# Side-chain changes in a minibinder against a Hyphomicrobiales nuclease

A tryptophan on a short strand, followed directly by a proline and then a helix, marked the site studied here on a nuclease from Hyphomicrobiales. The target sequence, which may be a single domain of the protein, was: MGKRGALWSRLAICAIGSALSVFSGCGDATAQGLPEAVIGKAQVYDGVTFDLLQDTGSYRTLTRIRLETVVSCELRQKARHADVDWPCGAVATAWLTSRTLSEDVQCRPTRLLSGGGYRAQCYVSGTDLAAAGLSQGMYVIDSRQHEYLLPGYAELEATAKAIGAGLWSSEFMTPTDWRRAHGTYNPLAPQRW

The starting design, a helical minibinder of 63 residues, was: MTKKEIVEKKFNKIFKEIRKEKNPKKAKELQREMYKEIAEADLTDKDMVELAKMVYVEVEKIL

Predicted complex (target, then binder):
């Protein structure tokens, strides 16, 4: 009655190799698949999306990053101030590019992206990029991602809005609504965007 | 000249004035006008981003 469990446990673990699919969980299963940090040089595609280049000497790895919880105008999106359009997507892209140019960007992944890569909280020289963007009105909080909101972001956005920083000086479509109306094509990004 | 080159030549003259005057308030005003020009010039996405980067970098030097 009580003798079979031990034997079968050992047989199950020896299927480690075969834990491929089912007990690959045994050998190859990864829990969350989130590395503790991803560090590299940024290749920026829009105000919140970039690849991190990690060069190991003999192999080069690109990891897609989307900043956690924040959004910017889409690359082709414009905002309107005093009846004049301005290129809020290009400006947000330029802002992030200038903040990351020639810098090591340190990202802490928070979630997997479905197409590969991560949503992450990212830093340059100790400065949280999403927080800086919120403070300057380059980013807004994505209402669809509110459950993942990081501490302090709501207050930074509220302050930027109160002083009319960046986007908050203007009328703009939410990036989500803009994507729905115009699609997700981004000529600066690899095809999978 | 391409649309980008026409805009870029205008901006290079403005950058010379910004660097000469070193007035942050005037530089911010000119920055807004340059972004308006970018938005109105019917540029490719790549050219818009390149010009926006140029404007941002040059104005930040004064601010």
């Amino acid at each position: 009655m009580g003798k079979r469990g031990a034997l079968w446990s050992r047989l199950a673990i020896c299927a480690i190799g075969s834990a491929l699919s089912v007990f690959s969980g045994c050998g190859d299963a990864t829990a969350q698949g989130l590395p503790e940090a991803v560090i590299g040089k940024a290749q920026v595609y829009d105000g919140v999306t970039f690849d991190l280049l990690q060069d190991t000497g003999s192999y080069r790895t690109l990891t897609r990053i989307r900043l956690e919880t924040v959004v910017s105008c889409e690359l082709r999106q414009k905002a309107r101030h005093a009846d004049v359009d301005w290129p809020c997507g290009a400006v947000a892209t330029a802002w992030l590019t200038s903040r990351t140019l020639s810098e090591d960007v340190q990202c802490r992944p928070t979630r997997l992206l479905s197409g590969g890569g991560y949503r992450a909280q990212c830093y340059v020289s100790g400065t949280d990029l999403a927080a800086a963007g919120l403070s300057q009105g380059m980013y807004v909080i994505d209402s669809r991602q509110h459950e993942y909101l990081l501490p302090g972001y709501a207050e930074l956005e509220a302050t930027a809005k109160a002083i009319g920083a960046g986007l908050w000086s203007s009328e703009f479509m939410t990036p989500t609504d803009w994507r729905r109306a115009h699609g997700t094509y981004n000529p600066l990004a690899p095809q999978r965007w | 000249m391409t649309k980008k080159e026409i805009v870029e030549k205008k901006f290079n003259k403005i950058f010379k004035e910004i660097r000469k005057e070193k007035n942050p308030k005037k530089a911010k005003e000119l920055q807004r006008e340059m972004y308006k020009e970018i938005a109105e010039a019917d540029l490719t996405d790549k050219d818009m981003v390149e010009l926006a980067k140029m404007v941002y970098v040059e104005v930040e030097k004064i601010l």

All structures were modelled, and the verdict on whether a change strengthened, weakened or maintained binding also came from computation rather than measurement.

In the starting model, the binder's second helix presented Y35, K36, I38 and A39 to the target region around W86, reaching K78, V84, P87 and V91. Its third helix ran from D45, beside target R76 and P187, through V49, A52 and K53 to Y56, following the target helix from A90 to S98. Each design was made from the running best and compared with it.

## 1. A52Y

The A52Y change was predicted to be harmful. Binder A52, on the third helix, had rested against target A90, whereas the tyrosine variant could not be placed on the target with confidence. Two facing alanines let helices approach closely, and an aromatic ring probably needed more room than this spot offered. The starting design remained the running best.

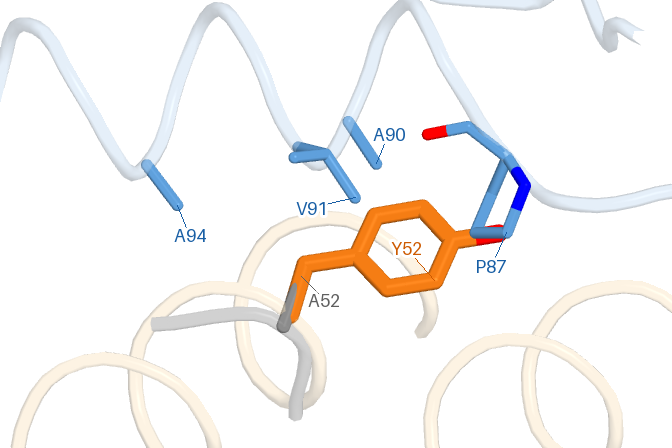
The A52Y variant laid onto the earlier design's pose near target P87, A90, V91 and A94, with the old side chain gray, the new one orange and target residues blue. Dashes in these pictures mark polar contacts in a single prediction; a bond that most other predictions lack is treated as absent in the text.

## 2. D45A

Computed binding went down with D45A. The aspartate, near the beginning of the binder's third helix, had lain against target R76 and P187, and without it no reliable complex emerged. Alanine offers neither a charge nor a side-chain hydrogen bond to an arginine, so the loss of a polar partner for R76 was a plausible cause. The change was discarded.

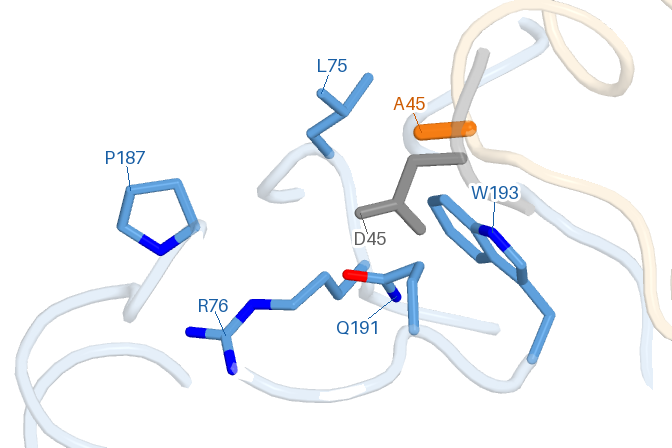
Close-up of D45A with target L75, R76 and P187.

## 3. F15I

With F15I, the design was expected to be a much stronger binder. Position 15 lay on the binder's first helix, and neither phenylalanine nor isoleucine made steady contact with the target. Elsewhere, a hydrogen bond from binder Y56 to target R99 disappeared, so the contacts did not explain the gain. A smaller hydrophobic side chain may have altered how the binder's own helices fitted together. This design became the running best.

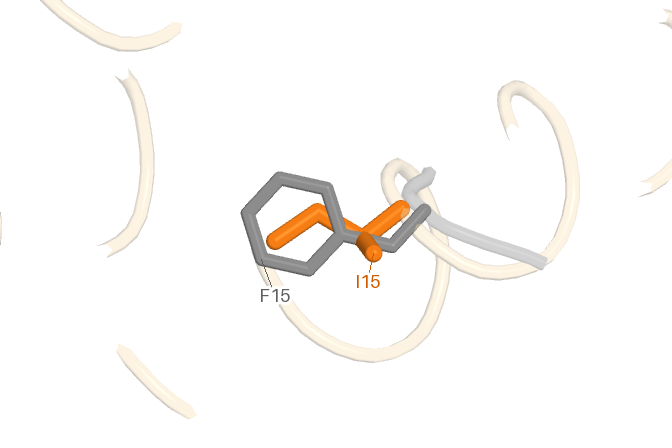
Close-up of F15I, with no target residue near enough to be drawn.

## 4. K3A

Predicted affinity was lower after K3A, which was not kept. This residue, near the binder's amino terminus, had no sustained contact with the target as either lysine or alanine. Removing a positive charge could have affected the binder itself, but the interface offered no explanation.

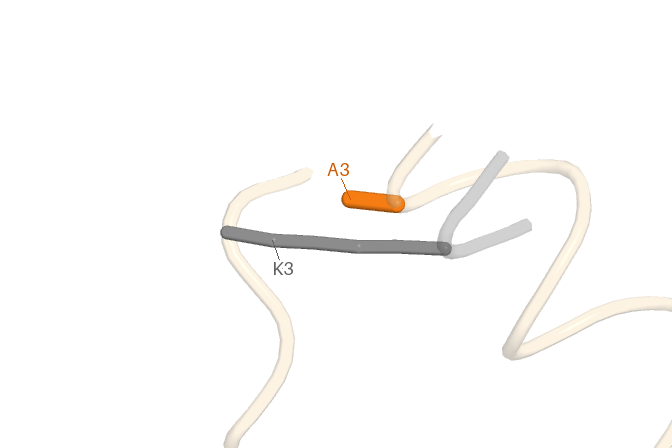
Close-up of K3A, with no target residue within drawing range.

## 5. M48L/K53L/V57E

Taken together, M48L/K53L/V57E were predicted to be harmless but brought no clear gain. All three lay on the binder's third helix. M48 had only grazed target L75 and A90, while L48 settled against A90. L53 retained the lysine's contacts with A94 and T97, and E57 gave up the valine's faint contact with S98. Binder D45 also lost its packing against R76, as did V49 against A90. Gains and losses may have cancelled, though this design alone could not separate them. The F15I design stayed the running best.

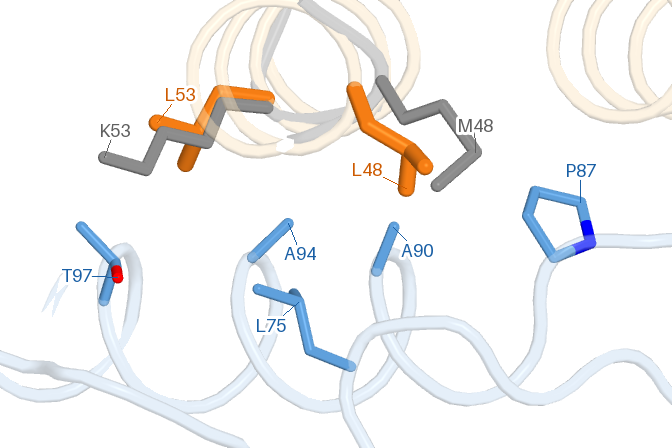
Close-up of K53L and M48L with target L75, P87, A90, A94 and T97.

## 6. K36I/A39Q/K53R

Computed binding fell sharply with K36I/A39Q/K53R, and the binder's position on the target became uncertain. Previously, binder K36 had leaned on target V84, and K53 on A94 and T97. Binder A39 had nestled against K78, D85 and W86, with its backbone hydrogen-bonded to K78. A glutamine might have crowded that close approach, but either of the other changes could also have been responsible. None was carried forward.

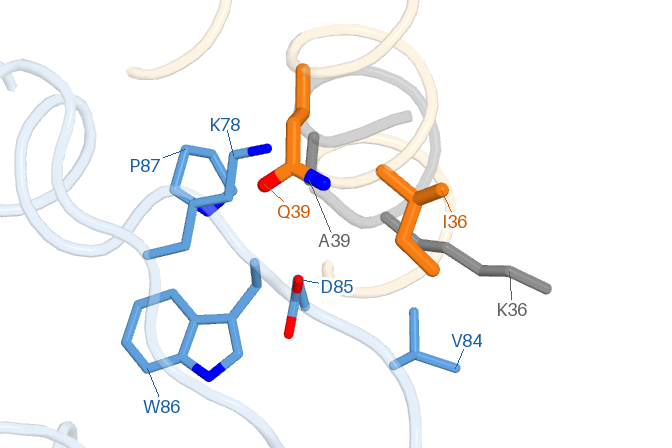
Close-up of A39Q and K36I with target K78, V84, D85, W86 and P87.

## 7. K53L

On its own, K53L was predicted to be very helpful. The lysine had lain across target A94 and T97, and the leucine met A94 and S98. This face of the target helix carried small, uncharged side chains, which probably suited a compact hydrophobic group better than a flexible, charged one. The result suggested that M48L, V57E or both had offset the leucine's benefit in design 5. K53L joined F15I in the running best.

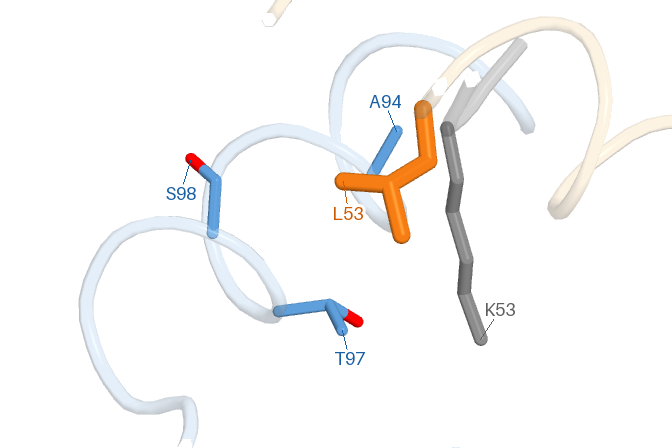
Close-up of K53L with target A94, T97 and S98.

## 8. V7I/E21D/E60Q

Predicted affinity was higher with V7I/E21D/E60Q. Positions 7 and 21 belonged to the binder's first helix and position 60 to its third, and none engaged the target steadily before or after. The changes added a methyl group, shortened an acidic side chain and removed a negative charge, respectively. Their effect was presumably indirect and could not be credited to any one of them. All three entered the running best.

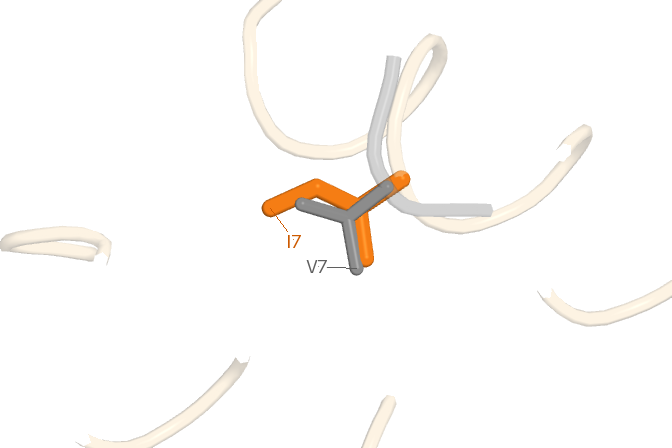
Close-up of V7I, with no target residue close enough to appear.

## 9. L53Q

The L53Q design was expected to be a weaker binder. In the running best, binder L53 spanned target A94, T97 and S98, while glutamine kept A94 and T97 but lost S98. Glutamine is similar to leucine in size but ends in a polar amide. Together with the earlier lysine, this pointed to a preference for nonpolar packing at the position, and leucine was retained.

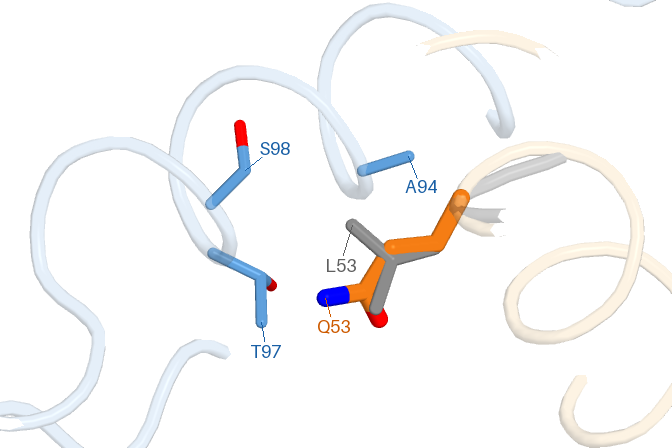
Close-up of L53Q with target A94, T97 and S98.

## 10. A52P

A52P was predicted to be very harmful. Binder A52 by now touched both A90 and V91 of the target, and the proline variant had no dependable placement. Proline lacks the backbone amide hydrogen that a helix uses for hydrogen bonding, so it probably distorted the third helix in the middle of its contact face. Alanine, which is both small and favorable to helices, stayed.

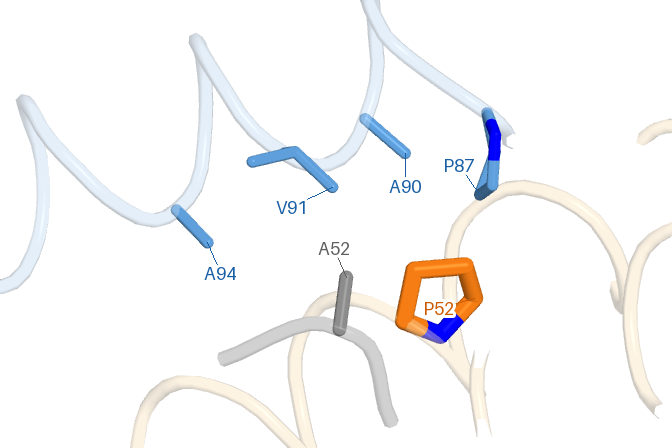
Close-up of A52P with target P87, A90, V91 and A94.

## 11. Y35F/I38V/D45F

Predicted affinity was far lower for Y35F/I38V/D45F, and the complex could no longer be modelled convincingly. Binder Y35 had covered target P87 and V91, I38 had adjoined P87, and D45 had touched L75 while forming a salt bridge with R76. The changes removed a hydroxyl, shortened a hydrophobic side chain and replaced the carboxylate with a bulky ring. Losing the partner of R76 would fit the D45A result, although this design did not isolate that effect. The set was rejected.

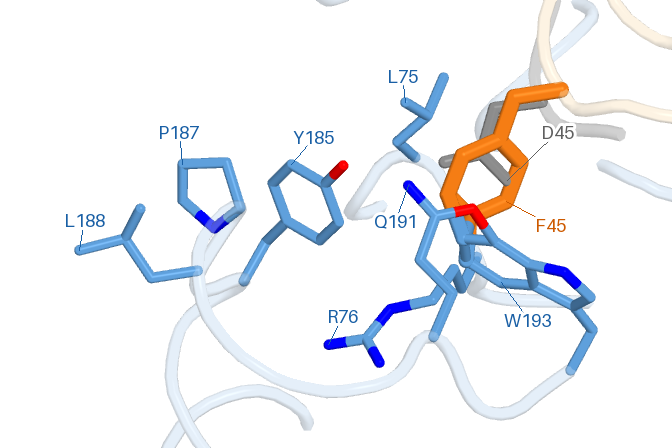
Close-up of D45F with target L75, R76, Y185, P187 and W193.

## 12. M48V

Computed binding dropped steeply with M48V. In the running best, binder M48 reached both L75 and A90 of the target, whereas valine lost L75 and only brushed A90. The short, β-branched side chain apparently could not fill the hydrophobic space between the target's loop and helix, and valine is also less suited to a helix. Methionine was kept.

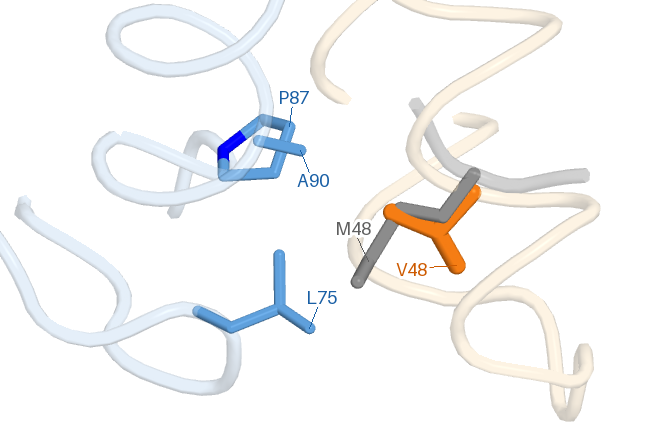
Close-up of M48V with target L75, P87 and A90.

## 13. D45S

D45S left predicted affinity essentially unchanged. Like the aspartate, the serine touched target L75, and it replaced the salt bridge to R76 with a hydrogen bond. Given the loss predicted for alanine in an earlier background, the position seemed to need a polar partner for the arginine, though not necessarily a charged one. With no clear gain, the running best kept D45.

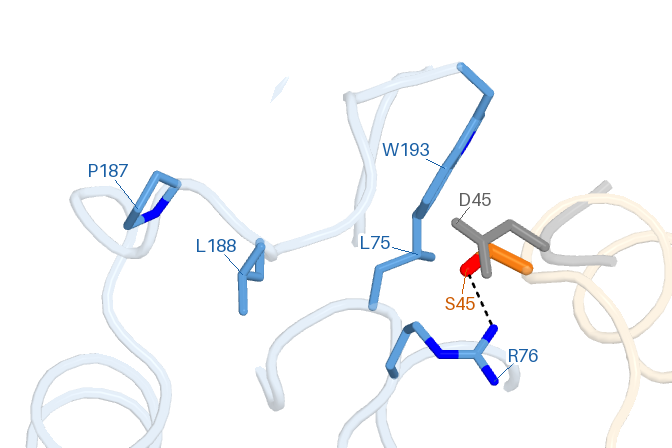
Close-up of D45S with target L75, R76 and P187.

## 14. K46M/L53V/V57I

A much weaker binder was expected from K46M/L53V/V57I, all on the third helix. Position 46 had no steady target contact in either form. V53 held on to target A94 and T97 but lost S98, which I57 now contacted more fully than V57 had. Binder V49 also parted from A90, and A52 from V91. The helix may have sat less closely along the target, but no single change could be blamed, and none was adopted.

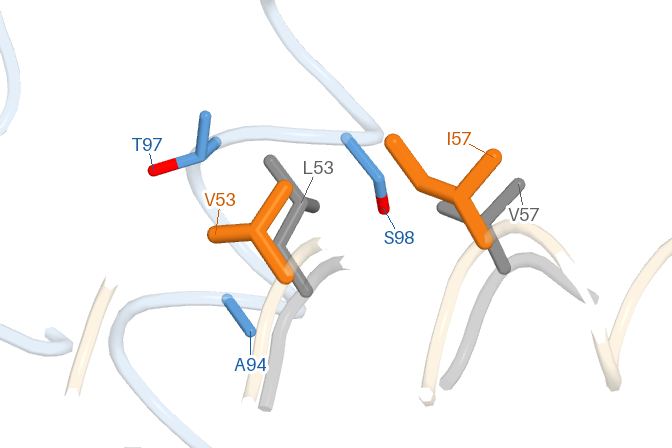
Close-up of L53V and V57I with target A94, T97 and S98.

## 15. K36M

Computed binding went down with K36M. On the binder's second helix, methionine lay against target V84 just as lysine had, and binder D45 even gained packing against R76. These contacts did not account for the decline. The lysine's positive charge may have been useful near the acidic target residue D85, although no salt bridge was seen. K36 remained in place.

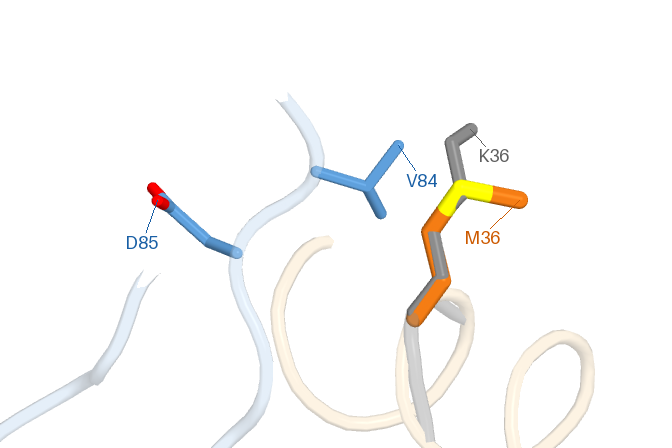
Close-up of K36M with target V84 and D85.

## 16. Y35D

Y35D was predicted to be strongly harmful. The binder's tyrosine had rested on target P87 and V91, whereas aspartate only skimmed D85, W86, P87 and V91. A short, charged side chain probably covered this nonpolar patch poorly and may also have been repelled by D85. New contacts elsewhere, from binder D45 to R76 and Y185 and from M48 to P87, did not compensate. The change was dropped.

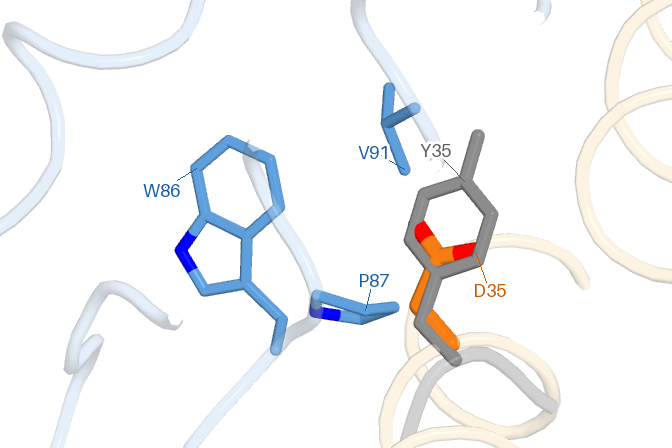
Close-up of Y35D with target W86, P87 and V91.

## What the predictions favored at this site

The overall best was design 8, which carried V7I/F15I/E21D/K53L/E60Q. Its interface was modelled with confidence, and its predicted affinity was far higher than that of the starting design. Its sequence was: MTKKEIIEKKFNKIIKEIRKDKNPKKAKELQREMYKEIAEADLTDKDMVELALMVYVEVQKIL

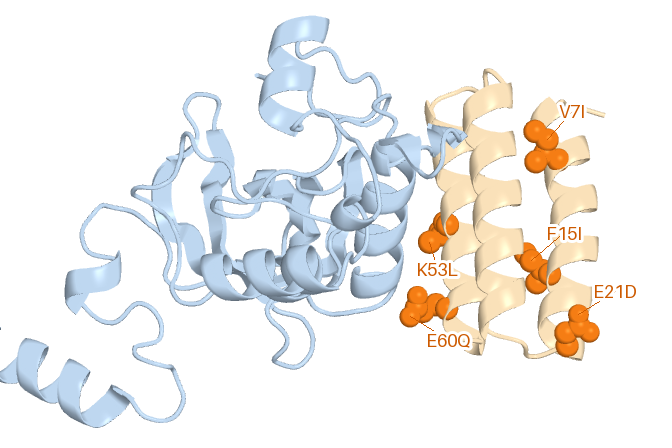
The whole final complex, with the target pale blue, the binder pale orange and the side chains that differ from the start as orange spheres.

The predictions favored a closely fitted, largely nonpolar center. This called for an aromatic residue at binder position 35 over target P87 and V91, and a long hydrophobic side chain at 48 reaching L75 and A90. It also called for a small, helix-compatible residue at 52 against A90 and V91, and leucine at 53 across A94, T97 and S98. At the edges, aspartate or serine at 45 suited target R76, and lysine was preferred to methionine at 36, beside V84.

Other binder residues completed the modelled interface without being tested singly. I38 met target P87, A39 lay against W86 and hydrogen-bonded to K78 through its backbone, V49 met A90 and T93, and Y56 engaged W95 and S98. Away from the target, isoleucine was strongly favored over phenylalanine at 15 and lysine was favored over alanine at 3, so the rest of the binder also mattered.

The computed results argued against a bulky ring or proline at 52, aspartate at 35, a short branched residue at 48, polar or charged side chains at 53, and any residue at 45 unable to offer R76 a polar partner.